Side-chain swaps in a minibinder against a YdhG-like protein

A surface that mixes aromatic rings with charged and polar groups asks two things of a binder: to cover the greasy parts, and to do so without depriving the polar ones of partners. The target here, a YdhG-like domain-containing protein from the Bacteroidota/Chlorobiota group, poses this problem across a site made mostly of strands and loops.

Target sequence: MATTAKEPATTKQSQPELVDDFMDKLKHPLKDVAEALRKIILSTDKTVGEEIAWNAPCFFYTGKMKPFKPKEYRRYLVGFNLFKKDCIRLIFLRGADVKDKSGLLEGDYADGRRLMLFYSAAEVKEKKKDLQRIIKVLIKQMPG

Starting minibinder, 63 residues: EDEDDEFSEDVLGKDVTEENYYAVRKVVKSGKAPTLAEAFEYFAGKIPPNVIMTILMQLPPIQ

Backbone model:
């Protein structure tokens, strides 16, 4: 009985209905910016799923992965920070691992968390390519 | 003075109490638990991990 350490790879199902409900009820001044970002993030790759975690939309890798410790959040790609009324912030738990040269990732968290900030719809358009590139790097780093 | 980081149930959700929010914020601002792992350990048995994570993912970076 030595097979328990070799748990099979599993997928994780996207939950768009929960995110739709959250967005319908959202009363953020930049809600249109958040909706645009959601579309861009989801369109980056077919393996991008969404859910509500930590009281905000979160985006994750849906593909097959071997088990990981829950506190590693290994599937996590990016999530929304909706705390400030004047911007939408994206949080990348593994942002330091991307080796991004665009200058758009901010913060100096000791555990590698990084932020990307959006104050307007114009910035969504300007930053779209860099945002999608960063997410693709994170997807390629997924074990499995 | 900008007070954008004050407690808000609308942003933080129903699982985050005002008491727990300010407790975690105080530790973050003091620099005592600069990583997610250290924060989970600091509050082990006191604040549920999902509440800690919600607060940490919503707080702005500190100086």
């Amino acid at each position: 009985m030595a097979t328990t350490a070799k748990e099979p790879a599993t997928t994780k199902q996207s939950q768009p209905e929960l995110v739709d409900d959250f967005m319908d009820k959202l009363k953020h001044p930049l809600k249109d910016v958040a909706e645009a970002l959601r579309k861009i993030i989801l369109s980056t790759d077919k393996t991008v799923g969404e859910e509500i975690a930590w009281n905000a939309p979160c985006f994750f890798y849906t593909g097959k992965m071997k088990p990981f410790k829950p506190k590693e959040y290994r599937r996590y790609l990016v999530g929304f920070n909706l705390f400030k009324k004047d911007c939408i912030r994206l949080i990348f738990l593994r942002g330091a691992d991307v080796k991004d040269k665009s200058g758009l990732l901010e913060g100096d968290y000791a555990d590698g968390r990084r932020l990307m900030l959006f104050y307007s719809a114009a910035e969504v358009k300007e930053k779209k390519k860099d945002l999608q590139r960063i997410i693709k790097v994170l997807i390629k780093q997924m074990p499995g | 003075e900008d007070e954008d980081d004050e407690f808000s149930e609308d942003v933080l959700g129903k699982d985050v109490t005002e008491e727990n929010y300010y407790a975690v914020r105080k530790v973050v601002k003091s620099g005592k638990a600069p990583t997610l792992a250290e924060a989970f350990e600091y509050f082990a048995g006191k604040i549920p991990p999902n509440v800690i994570m919600t607060i940490l993912m919503q707080l702005p970076p500190i100086q």

All structures and outcomes described here are computed predictions, and none has been confirmed by experiment.

At the start, the binder's third helix sets Met53, Thr54 and Met57 against the target's Trp54. Its opening loop lies along the target's Asn55, Phe83 and Lys84, while its Thr35 and Leu36 meet the target loop bearing Ala110, Asp111 and Arg113. Each round modifies the current lead, initially this design, and is compared with it.

Round 1 swaps threonine 35 to arginine, at a binder loop position resting on the target's Ala110 and Asp111. Predicted binding is essentially unchanged, and the swap is not kept. Arginine touches the same two residues but forms no salt bridge with the aspartate, so a nearby opposite charge is apparently not enough.

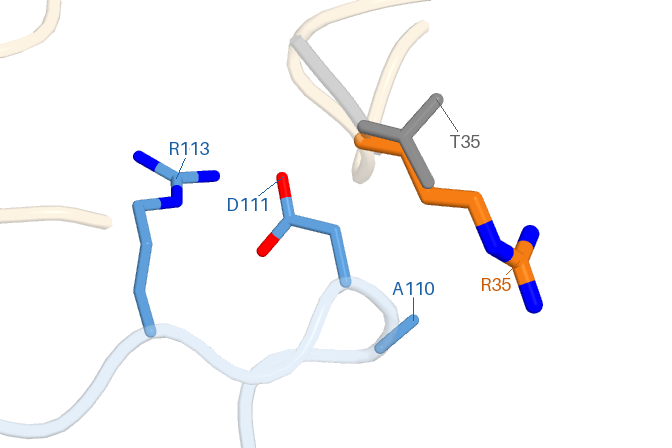
Threonine 35 to arginine, with the old side chain gray, the new one orange, and the target's Ala110, Asp111 and Arg113 blue. Here and below, any dashes link polar atoms that lie close in one sampled model; some don't hold up in repeat predictions, and the text doesn't count them.

Round 2 combines glycine 13 to leucine with threonine 35 to histidine. The glycine, in the binder's opening loop, grazes the target's Asn55, and the threonine lies on its Ala110 and Asp111. The variant underperforms severely in silico and is dropped. It cannot be placed reliably on the target, so there are no new contacts to interpret.

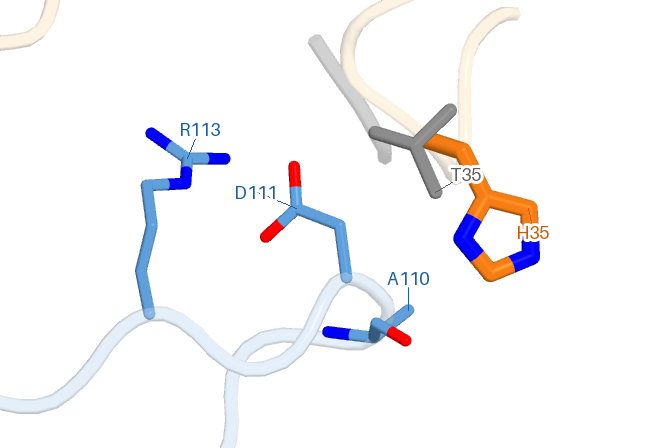
Threonine 35 to histidine near the target's Ala110, Asp111 and Arg113, with the variant laid onto the earlier pose.

Round 3 changes valine 11 to tryptophan and leucine 56 to tryptophan. The loop valine touches the target's Phe83 and hydrogen-bonds through its backbone to Asn55; the leucine, in the third helix, just reaches the target's Arg113. Predicted binding is far weaker, and no dependable arrangement emerges. Either indole ring may be too bulky for its surroundings.

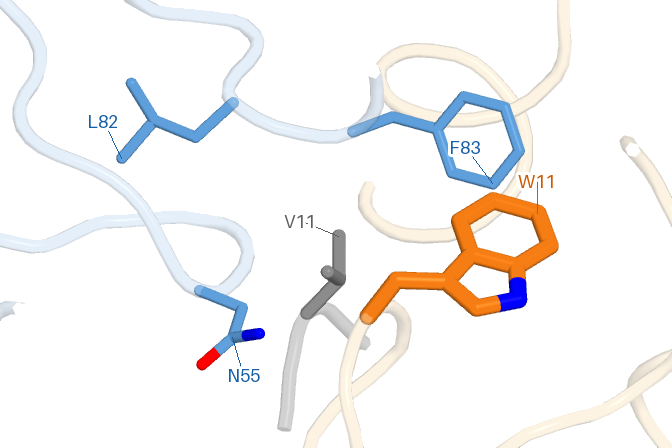
Valine 11 to tryptophan beside the target's Asn55, Leu82 and Phe83.

Round 4 pairs leucine 36 to serine with proline 61 to glutamine. The leucine, in the second helix, leans on the target's Arg113 and makes a backbone hydrogen bond to Asp111; the proline, in the binder's tail, covers the target's Tyr109 and Leu115. This pair underperforms in silico. Serine only skims Asp111, and glutamine trades the proline's packing for a backbone hydrogen bond to Tyr109. Lost nonpolar contact at either site could be responsible.

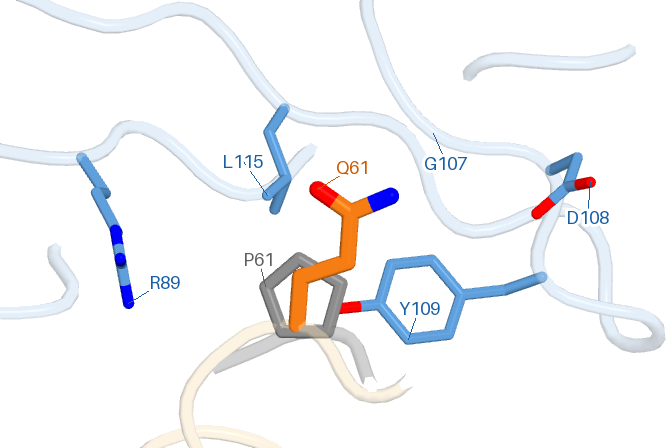
Proline 61 to glutamine among the target's Arg89, Tyr109 and Leu115.

Round 5 swaps aspartate 5 to methionine and proline 60 to aspartate, both in binder loops. The former residue touches the target's Phe83, and the latter brushes its Arg89 and Tyr109. The variant performs on a par with the current lead in silico and is not adopted. The binder's Met5 still meets Phe83 and its Asp60 forms a salt bridge with Arg89, but its Leu12 leaves Phe83. Gains and losses may cancel.

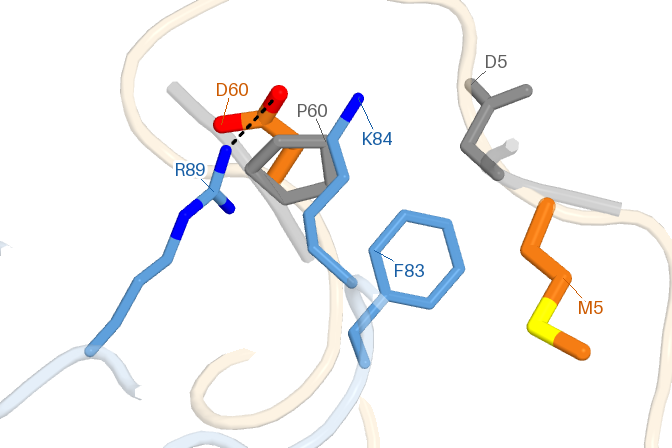
Proline 60 to aspartate and aspartate 5 to methionine, with the target's Phe83, Lys84 and Arg89.

Round 6 makes a single swap, glycine 13 to threonine, at the fringe of the target's Asn55. The variant is predicted to bind more weakly. Threonine hardly engages Asn55 either, and despite new contacts elsewhere, the opening loop loosens: the binder's Asp5 and Leu12 leave the target's Phe83, and its Val11 loses the hydrogen bond to Asn55. Glycine probably permits a backbone shape that other residues resist.

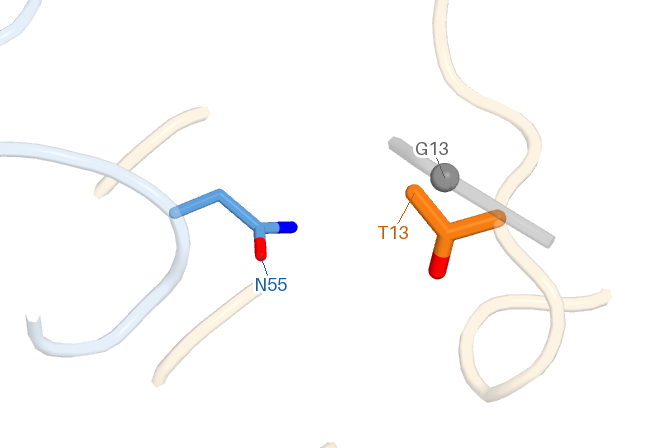
Glycine 13 to threonine near the target's Asn55, with the old binder laid onto the new pose.

Round 7 tries glycine 13 to serine and threonine 35 to tyrosine, replacing a faint contact with the target's Asn55 and a firmer one with its Ala110 and Asp111. Much weaker binding is predicted. No trustworthy complex results; a disturbed opening loop is plausible, though the tyrosine may contribute.

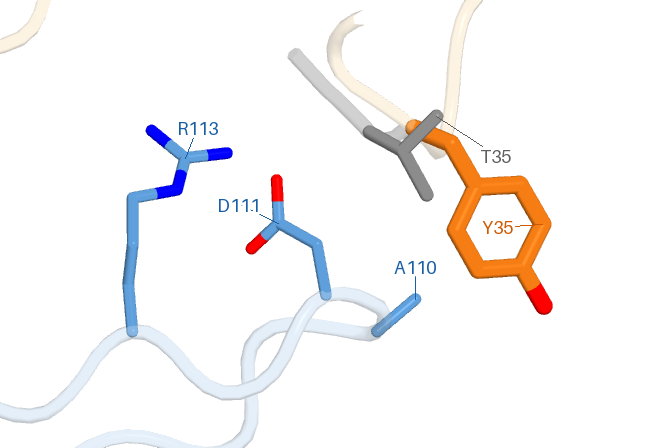
Threonine 35 to tyrosine near the target's Ala110, Asp111 and Arg113, with the variant superimposed on the earlier pose.

Round 8 alters the second helix with leucine 36 to phenylalanine and phenylalanine 40 to leucine. The old leucine engages the target's Asp111 and Arg113, while the old phenylalanine lightly meets its Lys71 and Tyr73. The computed result is a tie, so the current lead stays. The new ring keeps both partners and reaches the target's Leu93, but the binder's Met53 loses that contact and its Leu40 finds no steady partner. Packing seems to be redistributed with little net gain.

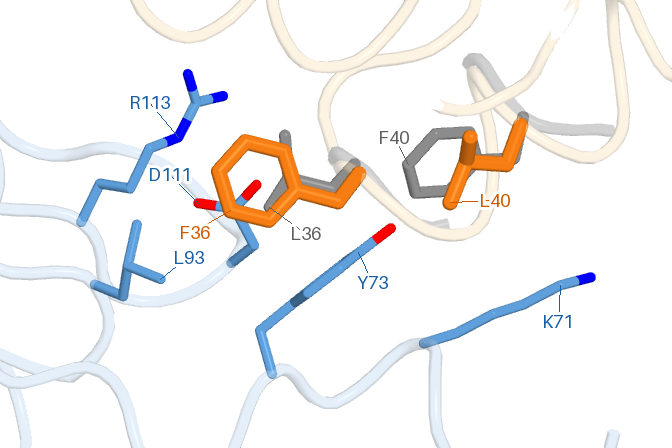
Leucine 36 to phenylalanine and phenylalanine 40 to leucine, with the target's Lys71, Tyr73, Leu93, Asp111 and Arg113.

Round 9 brings proline 34 to arginine and methionine 57 to phenylalanine. The loop proline skirts the target's Ala110, Asp111 and Arg113. The methionine nestles among the target's Trp54, Tyr76, Ile91 and Leu93, with a backbone hydrogen bond to Asn81. Predicted binding holds level, and neither swap is retained. Arginine stays peripheral, while phenylalanine exchanges Tyr76 for the target's Cys58 and Gly79 and keeps the rest, suggesting that this pocket accepts more than one large hydrophobic shape.

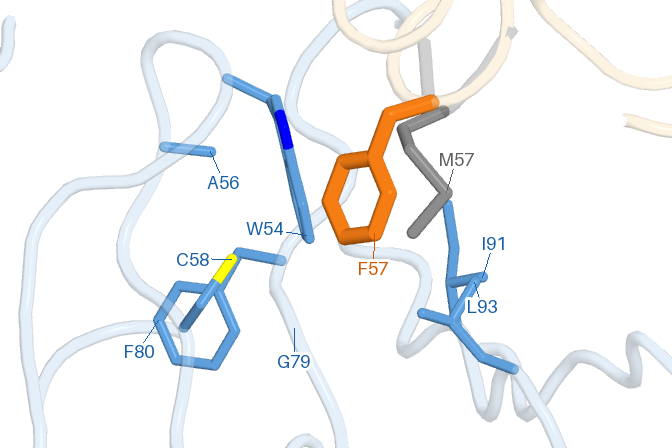
Methionine 57 to phenylalanine among the target's Trp54, Cys58, Gly79, Ile91 and Leu93.

Round 10 swaps glutamate 6 to valine and glycine 13 to serine, loop residues in glancing contact with the target's Phe83 and Asn55, respectively. In silico, the variant underperforms. Both replacements remain marginal, and the opening loop loses the same contacts as in round 6, which again points toward the missing glycine.

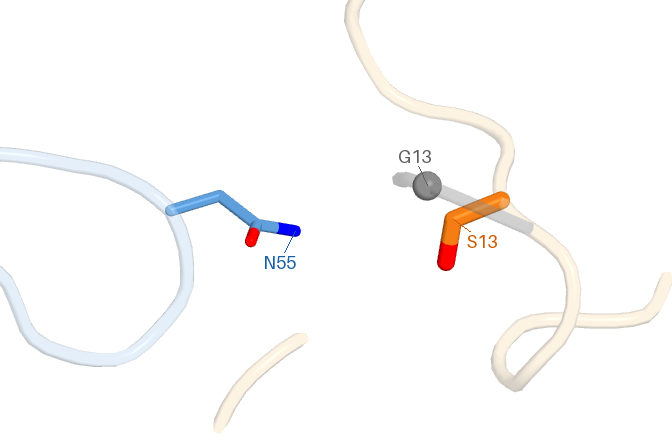
Glycine 13 to serine near the target's Asn55, with the old binder superimposed on the new pose.

Round 11 takes aspartate 4 to glutamine and proline 61 to methionine, near opposite ends of the binder. The aspartate forms a salt bridge with the target's Lys84, and the proline sits against its Tyr109 and Leu115. Little changes in predicted binding, and the current lead stands. Glutamine still touches Lys84 and hydrogen-bonds to the target's Lys85 backbone, while methionine meets its Arg89 and Leu115. The new contacts appear to substitute for the old.

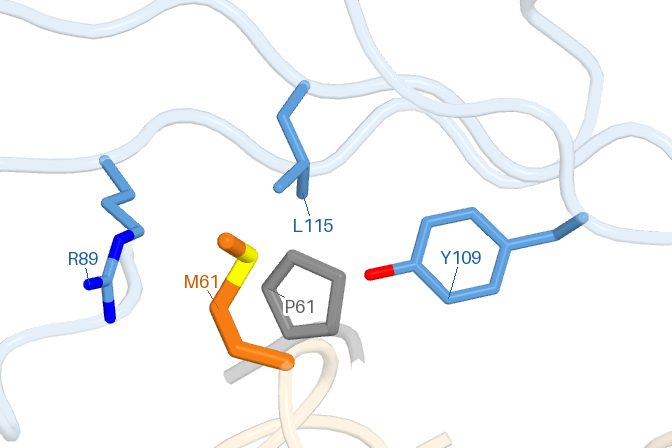
Proline 61 to methionine beside the target's Arg89, Tyr109 and Leu115.

Round 12 changes leucine 56 to tyrosine, where the third helix only grazes the target's Arg113. Weaker binding is predicted. Tyrosine now lies against Arg113 and makes a backbone hydrogen bond to it, but the binder's Leu36 loses that arginine and its Met57 loses the target's Tyr76. A large ring here may displace useful neighbours, which would also fit the tryptophan in round 3.

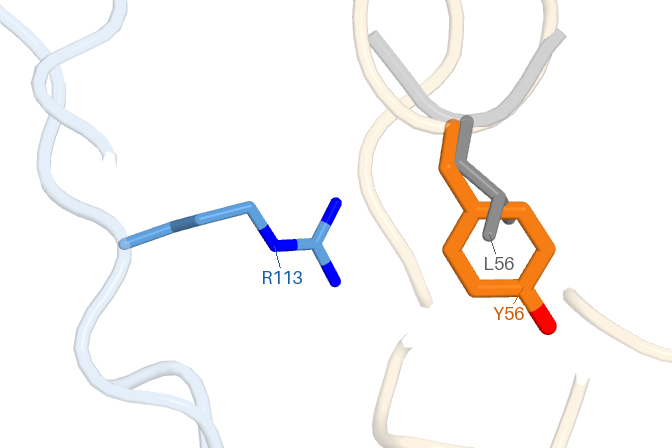
Leucine 56 to tyrosine next to the target's Arg113.

Round 13 joins glycine 13 to arginine with glutamine 58 to leucine. The glycine borders the target's Asn55; the glutamine, in the third helix, hydrogen-bonds to the target's Asn81 through its backbone and to the Leu82 backbone through its side chain. The variant underperforms by a wide margin in silico. Its placement is too uncertain to read, and either the lost glycine or the lost amide could matter.

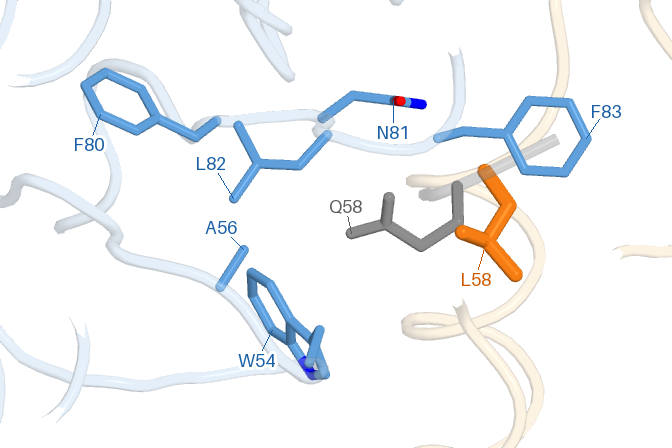
Glutamine 58 to leucine near the target's Trp54, Phe80, Asn81 and Leu82.

Round 14 swaps leucine 36 to isoleucine, at the second helix's contact with the target's Asp111 and Arg113. The variant is predicted to bind more tightly and becomes the current lead. Isoleucine keeps both interactions. The binder's Phe40 settles onto the target's Tyr73, while its Met57 and Pro61 lose the target's Tyr76 and Tyr109, respectively. The different branching may fit better, but the contacts do not explain the gain, since the Tyr73 contact also appears in variants that underperform.

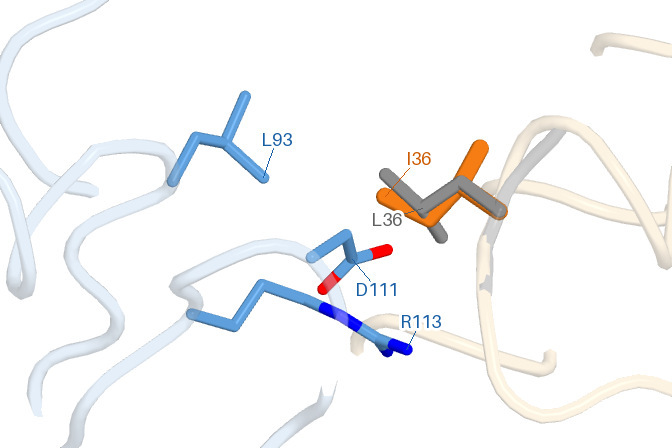
Leucine 36 to isoleucine with the target's Leu93, Asp111 and Arg113.

Round 15, with Ile36 now in the binder, shortens two third-helix residues: threonine 54 to serine and glutamine 58 to asparagine. The threonine touches the target's Trp54, and the glutamine's backbone bonds to its Asn81. Predicted binding is about the same, and the swaps are set aside. Serine still meets Trp54 and asparagine hydrogen-bonds to that residue's backbone, so smaller polar groups seem tolerable here.

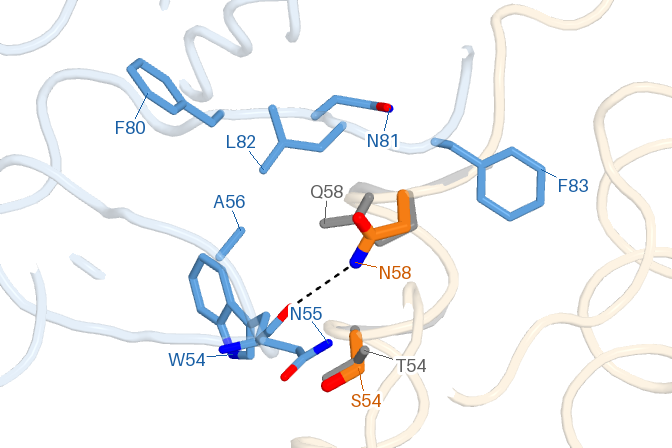
Glutamine 58 to asparagine and threonine 54 to serine, with the target's Trp54, Asn55 and Asn81.

Round 16 converts methionine 53 to valine, where the third helix lies against the target's Trp54 and Tyr73. The swap underperforms in silico. Valine touches both rings too, so no lost partner accounts for the result. A short, branched side chain may cover them less fully, and it generally suits a helix less well.

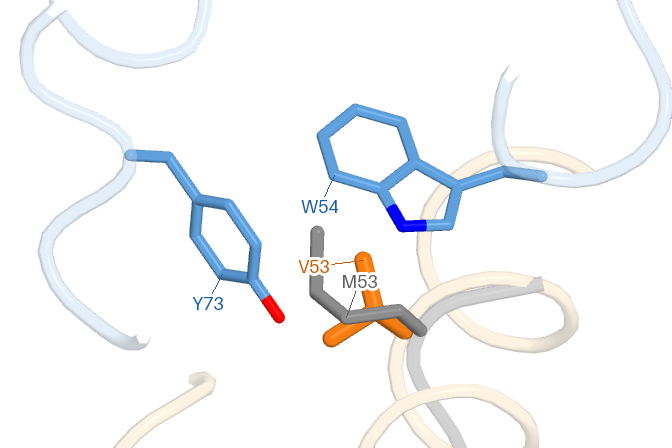
Methionine 53 to valine beside the target's Trp54 and Tyr73.

Round 17 combines threonine 35 to lysine with threonine 54 to leucine. The first threonine rests on the target's Ala110 and Asp111, the second on its Trp54. The pair is predicted to bind far more weakly. Lysine keeps only a tenuous hold on its loop, while leucine reaches both Trp54 and the target's Asn55. That asparagine switches its hydrogen bond from the binder's Asp10 to its Leu12, which leaves the target's Phe83. Crowding near Asn55 is possible, but neither swap is isolated.

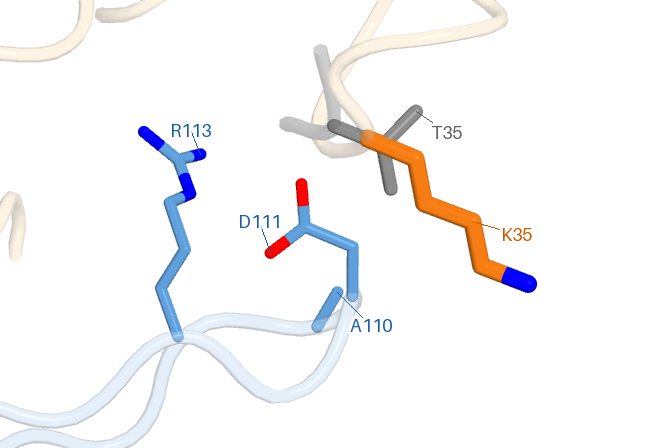
Threonine 35 to lysine near the target's Ala110, Asp111 and Arg113.

Round 18 swaps proline 34 to lysine and leucine 59 to glycine. Both loop residues make only slight contact, the proline with the target's Ala110 and Arg113, the leucine with its Asn81. The variant greatly outperforms the current lead in silico and replaces it. Lysine remains peripheral, whereas glycine makes a backbone hydrogen bond to Asn81. The binder's Met57 regains the target's Tyr76, its Gln58 meets the target's Ala56, and its Asp5 takes over from Asp4 in the salt bridge with the target's Lys84. Glycine may let the chain approach the strand more closely, although the credit belongs to the pair.

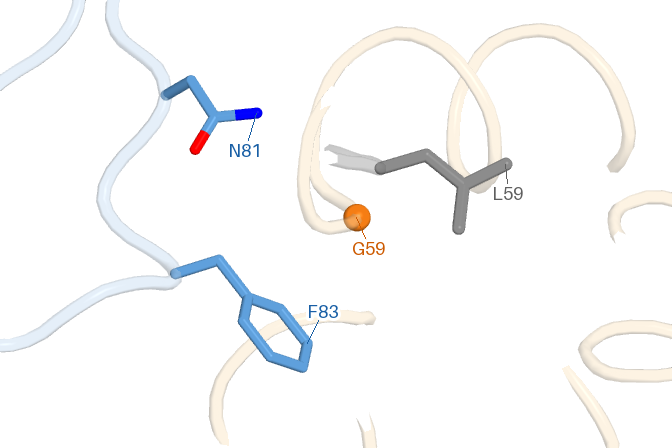
Leucine 59 to glycine beside the target's Asn81 and Phe83.

The best design overall carries leucine 36 to isoleucine, proline 34 to lysine and leucine 59 to glycine. Its interface is modelled with confidence, and it is predicted to bind far more tightly than the start.

Final sequence: EDEDDEFSEDVLGKDVTEENYYAVRKVVKSGKAKTIAEAFEYFAGKIPPNVIMTILMQGPPIQ

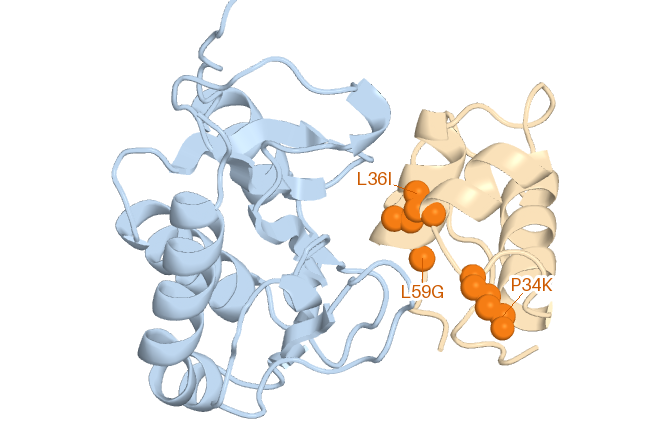
The whole final complex, with the target pale blue, the binder pale orange and the side chains that differ from the start as orange spheres.

Against this target, the predictions favor a hydrophobic centre bordered by backbone hydrogen bonds. Binder position 57 calls for a large nonpolar side chain, methionine or possibly phenylalanine, among the target's Trp54, Ile91 and Leu93. Methionine is preferred to valine at binder position 53, and isoleucine fares best at 36, against the target's Asp111 and Arg113. Small polar residues suit binder position 54, an amide suits 58, and threonine serves at 35. The binder's Gly59, bonded to the target's Asn81, is favored together with its Lys34, and its Gly13 appears to keep its Val11 seated on the target's Asn55 and Phe83.

The predictions disfavor every tested variant that replaces the binder's Gly13 or puts a large aromatic ring at its position 56. Paired swaps also caution against making binder positions 36 and 61 both polar, and against leucine at 54 or 58. An extra salt bridge or contact at the rim offers little predicted benefit when existing packing is lost along with it.